Target, a DUF1902 domain-containing protein from the Rhizobium/Agrobacterium group: MTSIMSIIVHATWDEEASVWVATSNDIEGLAVEADTMEELEPKVKAALTDLIELNGTSSPLQDIPVYIMSEQLSRIPNSRRA

Starting antibody Fv: VH: QVQLQESGPGLVKPSETLSLTCTVSGFPSDSSATHWVRQAPGKGLEWLGVIVSSGQTKYNTPFTSRLTISVDTSKNQFSLKLSSVTAADTAVYYCARLDENGDMHWGQGTLVTVSS VL: EIVLTQSPDFQSVTPKEKVTITCRASQSVNNILHWYQQKPDQSPKLLIKHASTLVSGIPSRFSGSGSGTDFTLTINSLEAEDAATYYCQQTYTGPRTFGQGTKLEIK

The predicted pose of the binder on its target:
């Protein structure tokens, strides 16, 4: 198993619940939600810290970089509709 | 200037439950993990378990059936309960907590003696 | 569970000499191994984290090295105040475990 040099967190908009949901393939068990990305970030960092304390980490770094990547589908009206 | 202070009875009878409290102050964040570690007289350090900010816990394997770590966030107090104690549980018990810089702060420890 | 075995268990040393303490892990812990100093009747004090990173405020005569399974704590010019018991600790996986300790005394 390779040492983790960064944690990639995927933030996905849940349309039904109207929240951002954060998960990661790098850290098992990450599942947090927030109404906005601004609220999500501190929750993600706290949850990652907790999970590392609970389960350990393969990262050799004292400070682990965290990428939070988001995807949201949006739509615009077609002003050229016939 | 995180301060940690362990407290509880210094003497516990065999088969009873050892109960300790760790009071934490001067810490700017409630997201830190709190650990319990013990040291039998003249022996090495033994990690007991951890509680994280969410309230989830992990315990060292020999203690999973006897150990409970909990928190009262309104009082910044962490509790350790160890059931069915024997003389082998005689030790100095420490609480320890990570600060925001990744440094570990330890309480001064409290001796618990298990004796009839 | 990862077992950490320290060598030696006890060492009597002369001031100003170089002291080397080793820690061997039963399986790789990458570099996620830490060194603590404990003086009599005191709490443990973190000296080195992640094998080689000296904690702020710790004298530069202390250093650490190693990765994987073999780790070394070095005191390059021993001072009388360094008489203590030293423990390695891994936090890589599973329950955190400590080595059995190495007691240093001054001759």
């Amino acid at each position: 198993m390779t040492s983790i040099m960064s944690i990639i967190v995927h933030a996905t908009w849940d349309e039904e619940a109207s929240v951002w949901v954060a998960t990661s393939n790098d850290i098992e068990g990450l599942a947090v939600e927030a109404d906005t990305m601004e609220e999500l970030e501190p929750k993600v960092k706290a949850a990652l810290t907790d999970l590392i304390e609970l389960n350990g980490t393969s990262s050799p770094l004292q400070d682990i970089p965290v990428y939070i990547m988001s995807e949201q589908l949006s739509r615009i009206p077609n002003s050229r509709r016939a | 200037q995180v301060q940690l202070q362990e407290s509880g009875p210094g003497l516990v009878k065999p088969s009873e439950t050892l109960s300790l409290t760790c009071t934490v102050s001067g810490f700017p964040s409630d997201s830190s993990a709190t650990h319990w570690v013990r040291q039998a007289p003249g022996k090495g350090l033994e990690w007991l378990g951890v509680i994280v900010s969410s309230g989830q816990t992990k315990y060292n394997t020999p203690f999973t059936s006897r150990l409970t770590i909990s928190v009262d966030t309104s009082k910044n107090q962490f509790s350790l309960k160890l059931s069915s104690v024997t003389a082998a549980d005689t030790a100095v018990y420490y609480c320890a907590r990570l600060d925001e810089n990744g440094d570990m702060h330890w309480g001064q420890g409290t001796l618990v003696t298990v004796s009839s | 569970e990862i077992v950490l075995t320290q060598s030696p268990d006890f060492q009597s040393v002369t001031p100003k000499e170089k002291v080397t303490i080793t820690c061997r892990a039963s399986q790789s812990v990458n570099n996620i191994l830490h060194w603590y100093q404990q003086k009599p009747d005191q709490s443990p004090k973190l000296l080195i984290k992640h094998a080689s990173t000296l904690v702020s405020g710790i004298p530069s005569r202390f250093s650490g090295s190693g990765s994987g399974t073999d780790f070394t704590l070095t005191i390059n010019s021993l001072e009388a105040e360094d008489a203590a018991t030293y423990y390695c600790q891994q936090t890589y996986t599973g329950p955190r475990t400590f080595g059995q300790g190495t007691k240093l005394e001054i001759k």

The site is a helical stretch of the target, including D50, E53, L54 and N55, and the following loop, G56 to Q62, with the N-terminus alongside. The heavy chain faces the helix, while the light chain mainly follows the loop. Binder residues carry H: or L: and are numbered sequentially along each chain; target residues have no prefix.

All structures and binding outcomes here are computed, not measured. Each variant is built on and compared with the reference, the best design so far.

## Variant 1

Does L:I32H + L:R96N leave affinity intact?

No, predicted affinity drops. In the reference, L:I32 in CDR-L1 rests against T57 and S58, and L:R96 in CDR-L3 forms a salt bridge with E53 and hydrogen-bonds to its backbone. A short, neutral asparagine cannot make that bridge, but the variant has no reliable modelled pose, and neither change can be singled out.

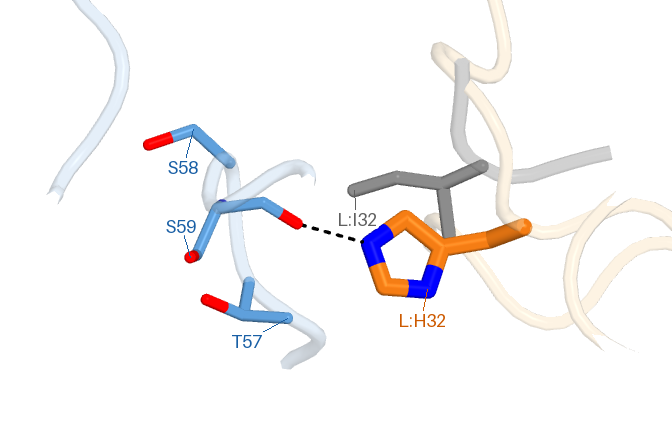
L:I32H near T57, S58 and S59, with the old side chain gray, the new one orange and target residues blue. These views use one predicted model apiece and draw its polar contacts as dashes; only those that persist from model to model count as bonds in the text.

## Variant 2

Is binding lost with L:R96Y?

No, it is predicted to be preserved. Tyrosine gives up the salt bridge but hydrogen-bonds to the backbone of I52, E53 and G56. Elsewhere, L:G94 gains a backbone bond with N55, and L:T53 loses its bond to Q62. The exchanges appear to balance, and the reference stays.

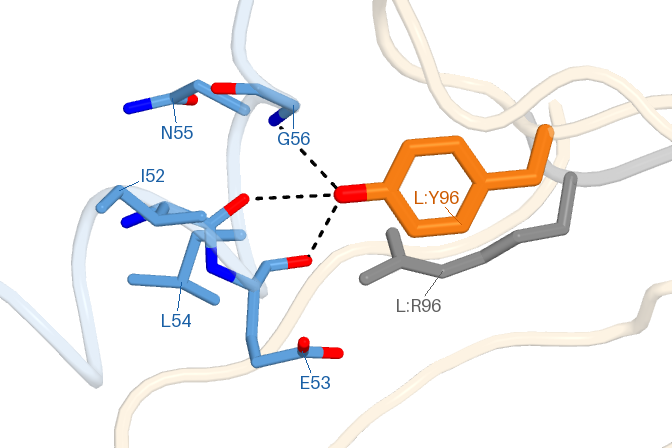
L:R96Y beside target residues I52 to G56.

## Variant 3

How does H:V52T affect binding?

Unfavourably: predicted binding suffers. H:V52 in CDR-H2 lies against D50 and L54. Threonine swaps a methyl for a hydroxyl, which may suit the nonpolar L54 poorly, although its placement is uncertain.

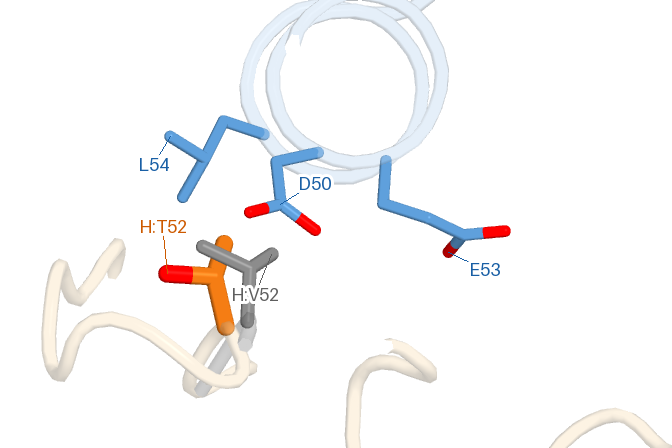
H:V52T near D50, E53 and L54.

## Variant 4

Does H:K58Y + L:T53Y bind more tightly than the reference?

No; modelled binding is weaker. H:K58 in CDR-H2 touches L54 and hydrogen-bonds to N55, while L:T53 in CDR-L2 bonds to Q62. Bulky rings could disturb either site, but no dependable structure shows which.

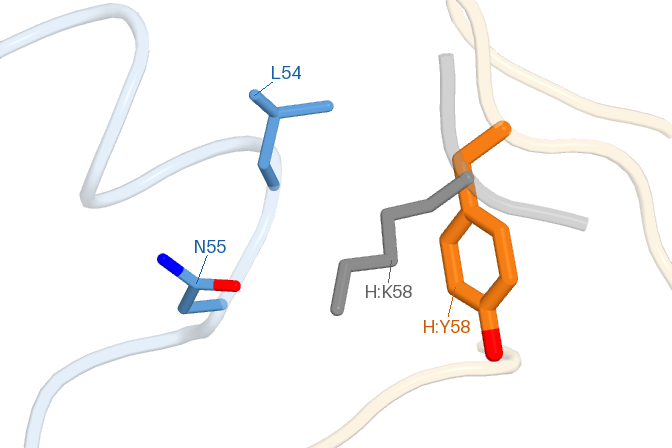
H:K58Y beside L54 and N55.

## Variant 5

True or false: H:V52T + L:Y92H would outperform the reference?

False, it is predicted to underperform. L:Y92 in CDR-L3 pairs its backbone with T57 and leans on T57 and S58. The new contacts are unresolved, and since H:V52T is unfavourable alone, the histidine's effect is unclear.

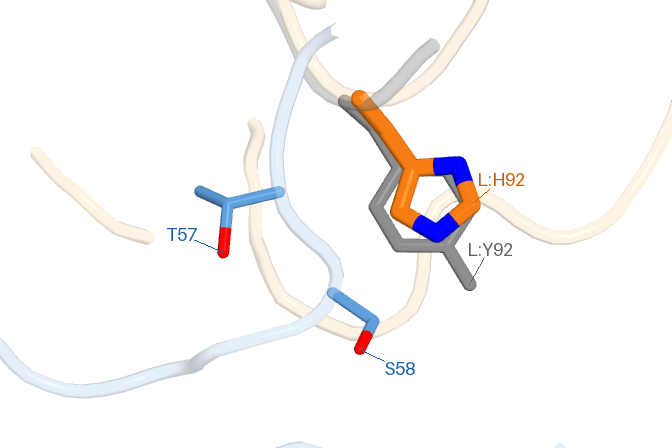
L:Y92H beside T57 and S58.

## Variant 6

Does affinity stay intact with H:V52T + H:L98K?

No, computed affinity falls. H:L98 in CDR-H3 sits against E53, where lysine could offer an opposite charge. The complex cannot be placed reliably, however, and H:V52T could account for the decline by itself.

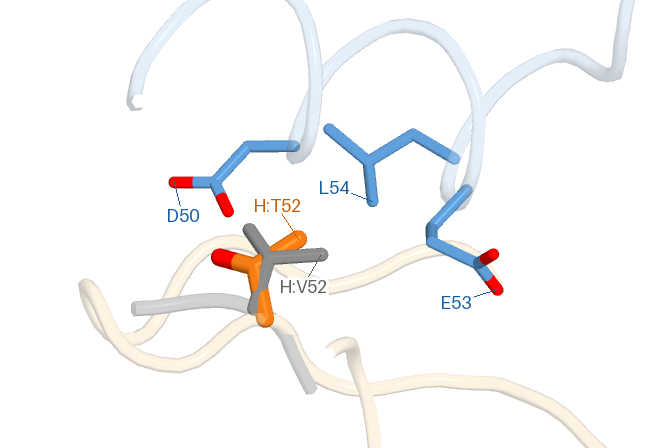
H:V52T with D50, E53 and L54.

## Variant 7

Is binding lost with L:G94S + L:R96Y?

No, predicted binding improves, and this becomes the reference. In CDR-L3, L:G94 only grazes N55, whereas serine settles against it with a backbone-to-backbone hydrogen bond. L:Y96 again trades the salt bridge for bonds to the backbone of I52, E53 and G56. H:V50 now meets L54, while L:Y92 loses its packing against T57. Since L:R96Y alone is neutral, serine appears to supply the gain, at least alongside tyrosine.

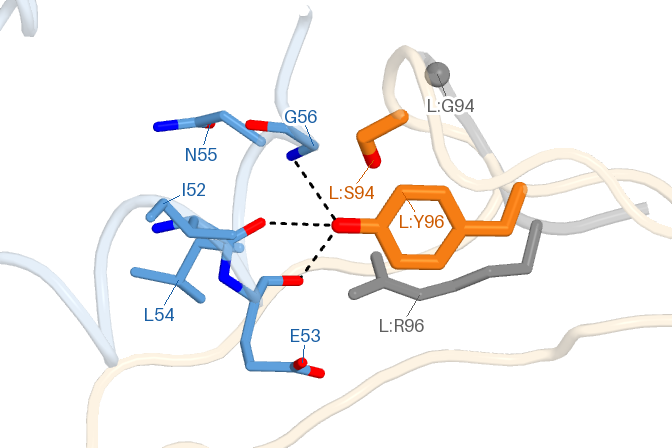
L:G94S + L:R96Y along target residues I52 to G56.

## Variant 8

What is the effect of H:V52T + L:Y92H on the new reference?

Very unfavourable: predicted binding suffers greatly. The pair alters the side chains covering D50, L54 and S58, and no trustworthy pose emerges. The revised CDR-L3 evidently does not compensate.

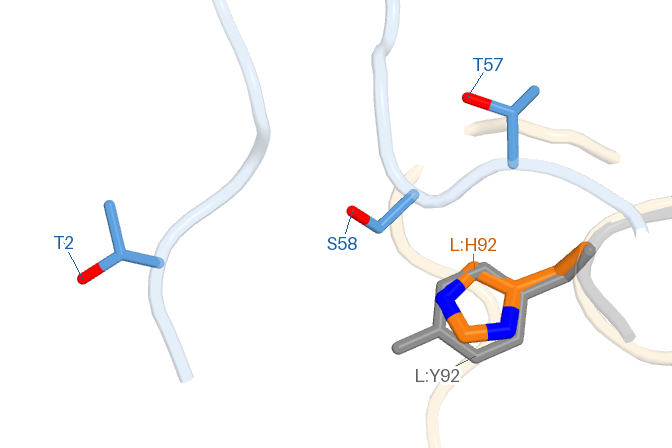
L:Y92H near T2, T57 and S58.

## Variant 9

Does L:T53V + L:Y96E bind more tightly than the reference?

No; binding is predicted to be far weaker. Valine lacks the hydroxyl that L:T53 offers Q62. Glutamate replaces the ring lying against N55 and G56 and brings negative charge near E53. Either could hurt, but the bound arrangement is uncertain.

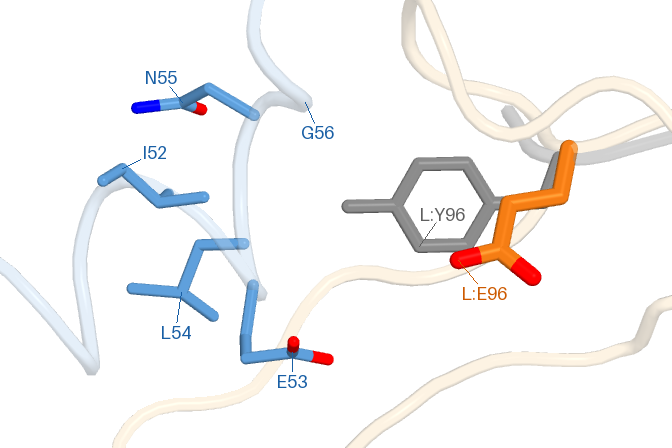
L:Y96E beside target residues I52 to G56.

## Variant 10

True or false: H:L98K + L:N31M would outperform the reference?

True, it is predicted to, and both changes carry forward. Lysine keeps leucine's packing against E53 and adds a salt bridge. In CDR-L1, methionine gives up asparagine's hydrogen bond to the P60 backbone but stays against that residue. L:I32 also reaches S59 and P60, and the H:N101 backbone bonds to Q62. Both charge pairing and nonpolar contact with proline may contribute.

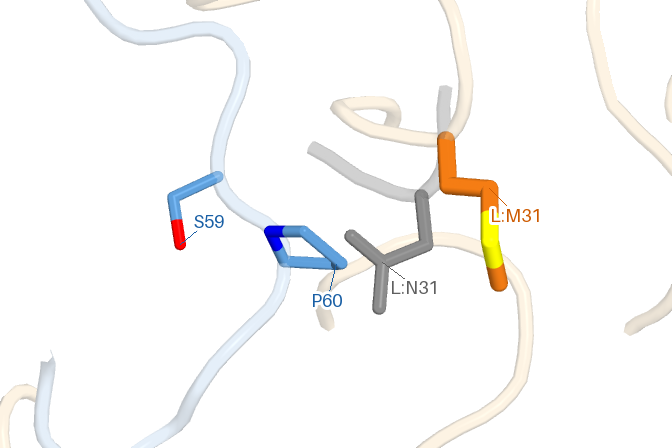
L:N31M beside S59 and P60.

## Variant 11

Does H:S31D + L:I32P leave affinity intact?

No, modelled affinity drops. Position H:31 in CDR-H1 makes no lasting target contact with either side chain. L:I32 spans S58, S59 and P60, whereas proline touches only T57. Hydrogen bonds from H:N101 to Q62 and from L:H50 to P60 also disappear, suggesting a looser hold on the target loop.

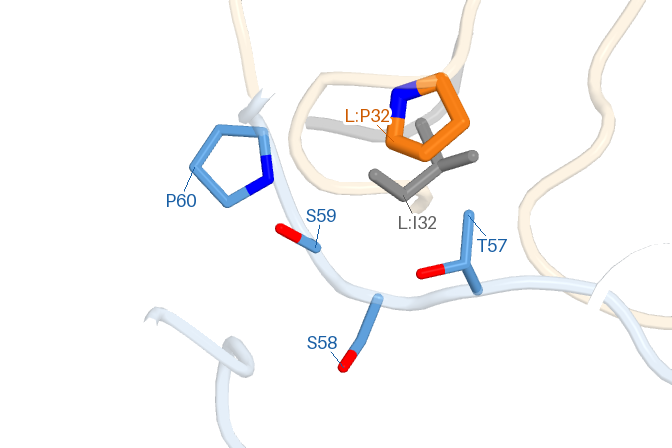
L:I32P along target residues T57 to P60.

## Variant 12

Is binding lost with L:I32M + L:Y96I?

Yes, predicted binding declines sharply. Methionine touches T57 and P60 but leaves S58 and S59. Isoleucine at L:96 keeps none of tyrosine's hydrogen bonds or steady packing. Bonds to T57 and Q62 vanish elsewhere too. Losing the tyrosine is a plausible cause, though the changes are not separated.

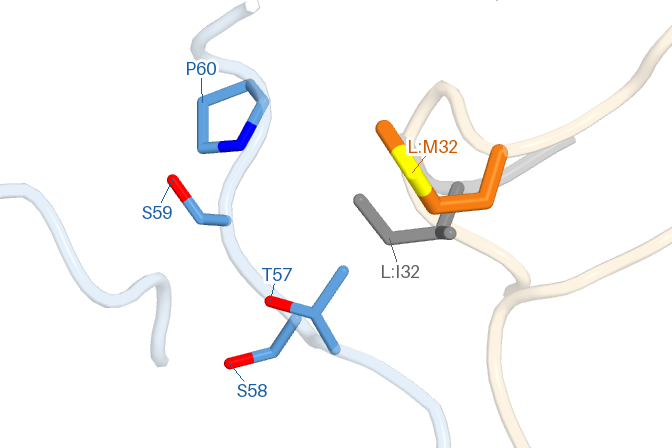
L:I32M along target residues T57 to P60.

## Variant 13

How does L:I32Q affect binding?

Unfavourably: computed binding suffers. Glutamine contacts T57 instead of S58 to P60, and the framework residue L:K49 loses its hydrogen bond to Q62. This single change suggests that a branched, nonpolar side chain fits the loop better than a flexible, polar one.

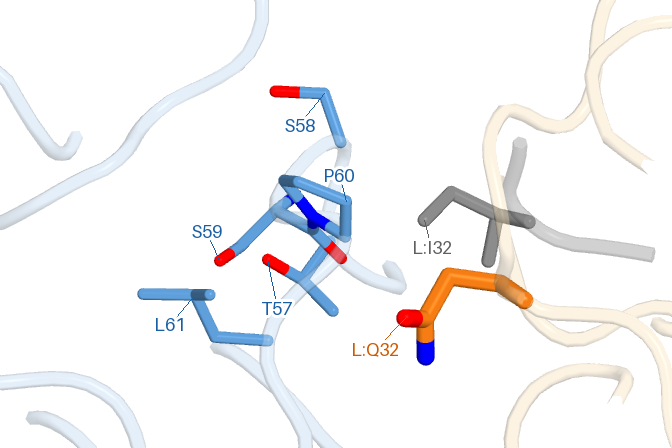
L:I32Q along target residues T57 to L61.

## Variant 14

Does H:A33G bind more tightly than the reference?

Yes, it is predicted to bind more tightly and becomes the reference. Alanine in CDR-H1 presses against E53, while glycine hardly reaches it. L:Y96 gains a hydrogen bond to the N55 backbone, and H:S53 loses one to D50. Removing the methyl may let the helix settle, but the contacts do not clearly explain the gain.

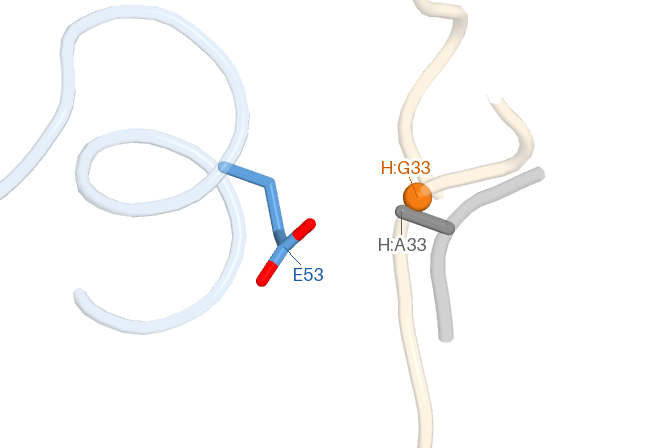
H:A33G beside E53.

## Variant 15

True or false: H:K98D + L:T91Y would outperform the reference?

False, it is expected to underperform by a wide margin. Aspartate replaces the salt bridge to E53 with a nearby like charge. In CDR-L3, L:T91 pairs its backbone with T57, whereas tyrosine bonds to E53, and L:S94 loses its packing against N55. Repulsion probably contributes, though the tyrosine may as well.

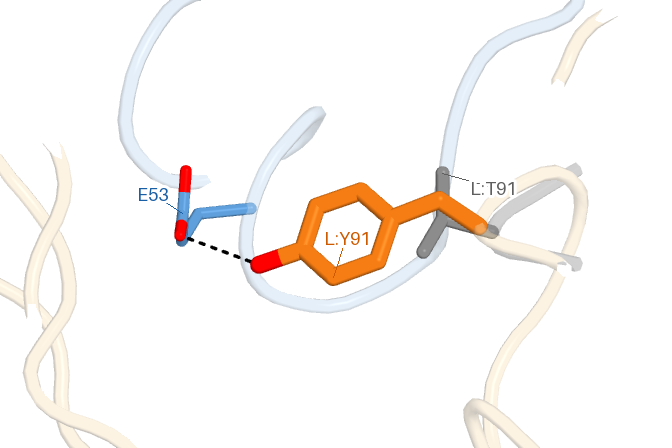
L:T91Y beside E53.

## Variant 16

Does H:Q56T leave affinity intact?

Yes, predicted affinity is essentially unchanged. Glutamine and threonine at this CDR-H2 position both rest against L54, so either seems adequate. The change is not carried forward.

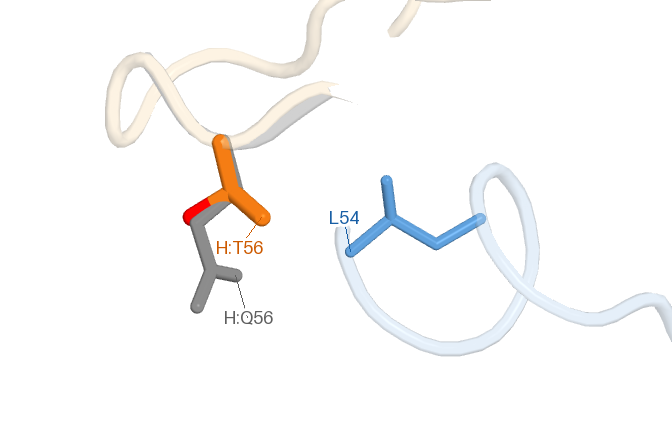
H:Q56T beside L54.

## Which design ranks highest?

Variant 14 does, with predicted binding far better than the start and a confidently modelled interface. It carries H:A33G + H:L98K + L:N31M + L:G94S + L:R96Y.

Final sequence: VH: QVQLQESGPGLVKPSETLSLTCTVSGFPSDSSGTHWVRQAPGKGLEWLGVIVSSGQTKYNTPFTSRLTISVDTSKNQFSLKLSSVTAADTAVYYCARKDENGDMHWGQGTLVTVSS VL: EIVLTQSPDFQSVTPKEKVTITCRASQSVNMILHWYQQKPDQSPKLLIKHASTLVSGIPSRFSGSGSGTDFTLTINSLEAEDAATYYCQQTYTSPYTFGQGTKLEIK

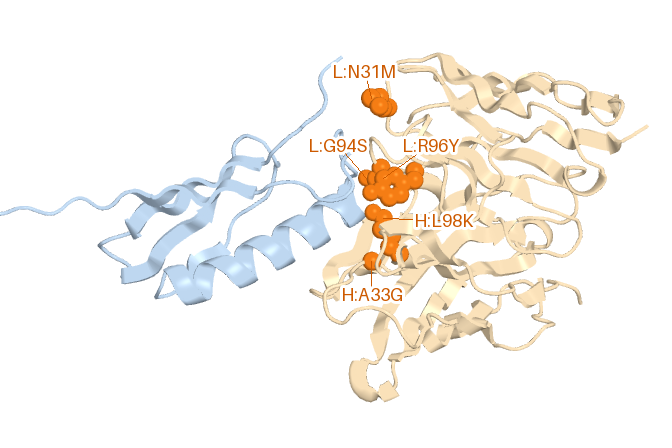
The final complex, with the target pale blue, the binder pale orange and side chains that differ from the start as orange spheres.

## What does this target want from a binder?

At the helix, the predictions favour a positive partner and some room for E53: lysine at H:98, a hydrogen bond from H:H35, and glycine at H:33. Beside L54, they prefer nonpolar valine at H:52, while H:56 accepts glutamine or threonine.

Where the helix ends, they favour hydrogen bonds to the target backbone, made by L:S94 with L:Y96 and continued to T57 by the backbones of L:T91 and L:Y92. Along S58 to P60, they favour nonpolar packing from L:I32 and L:M31, although the methionine and H:K98 show a benefit only as a pair.

The predictions argue against polar replacements such as threonine at H:52 or glutamine at L:32. Acidic residues near E53 and isoleucine in place of L:Y96 also look worth avoiding, though that evidence comes only from paired changes.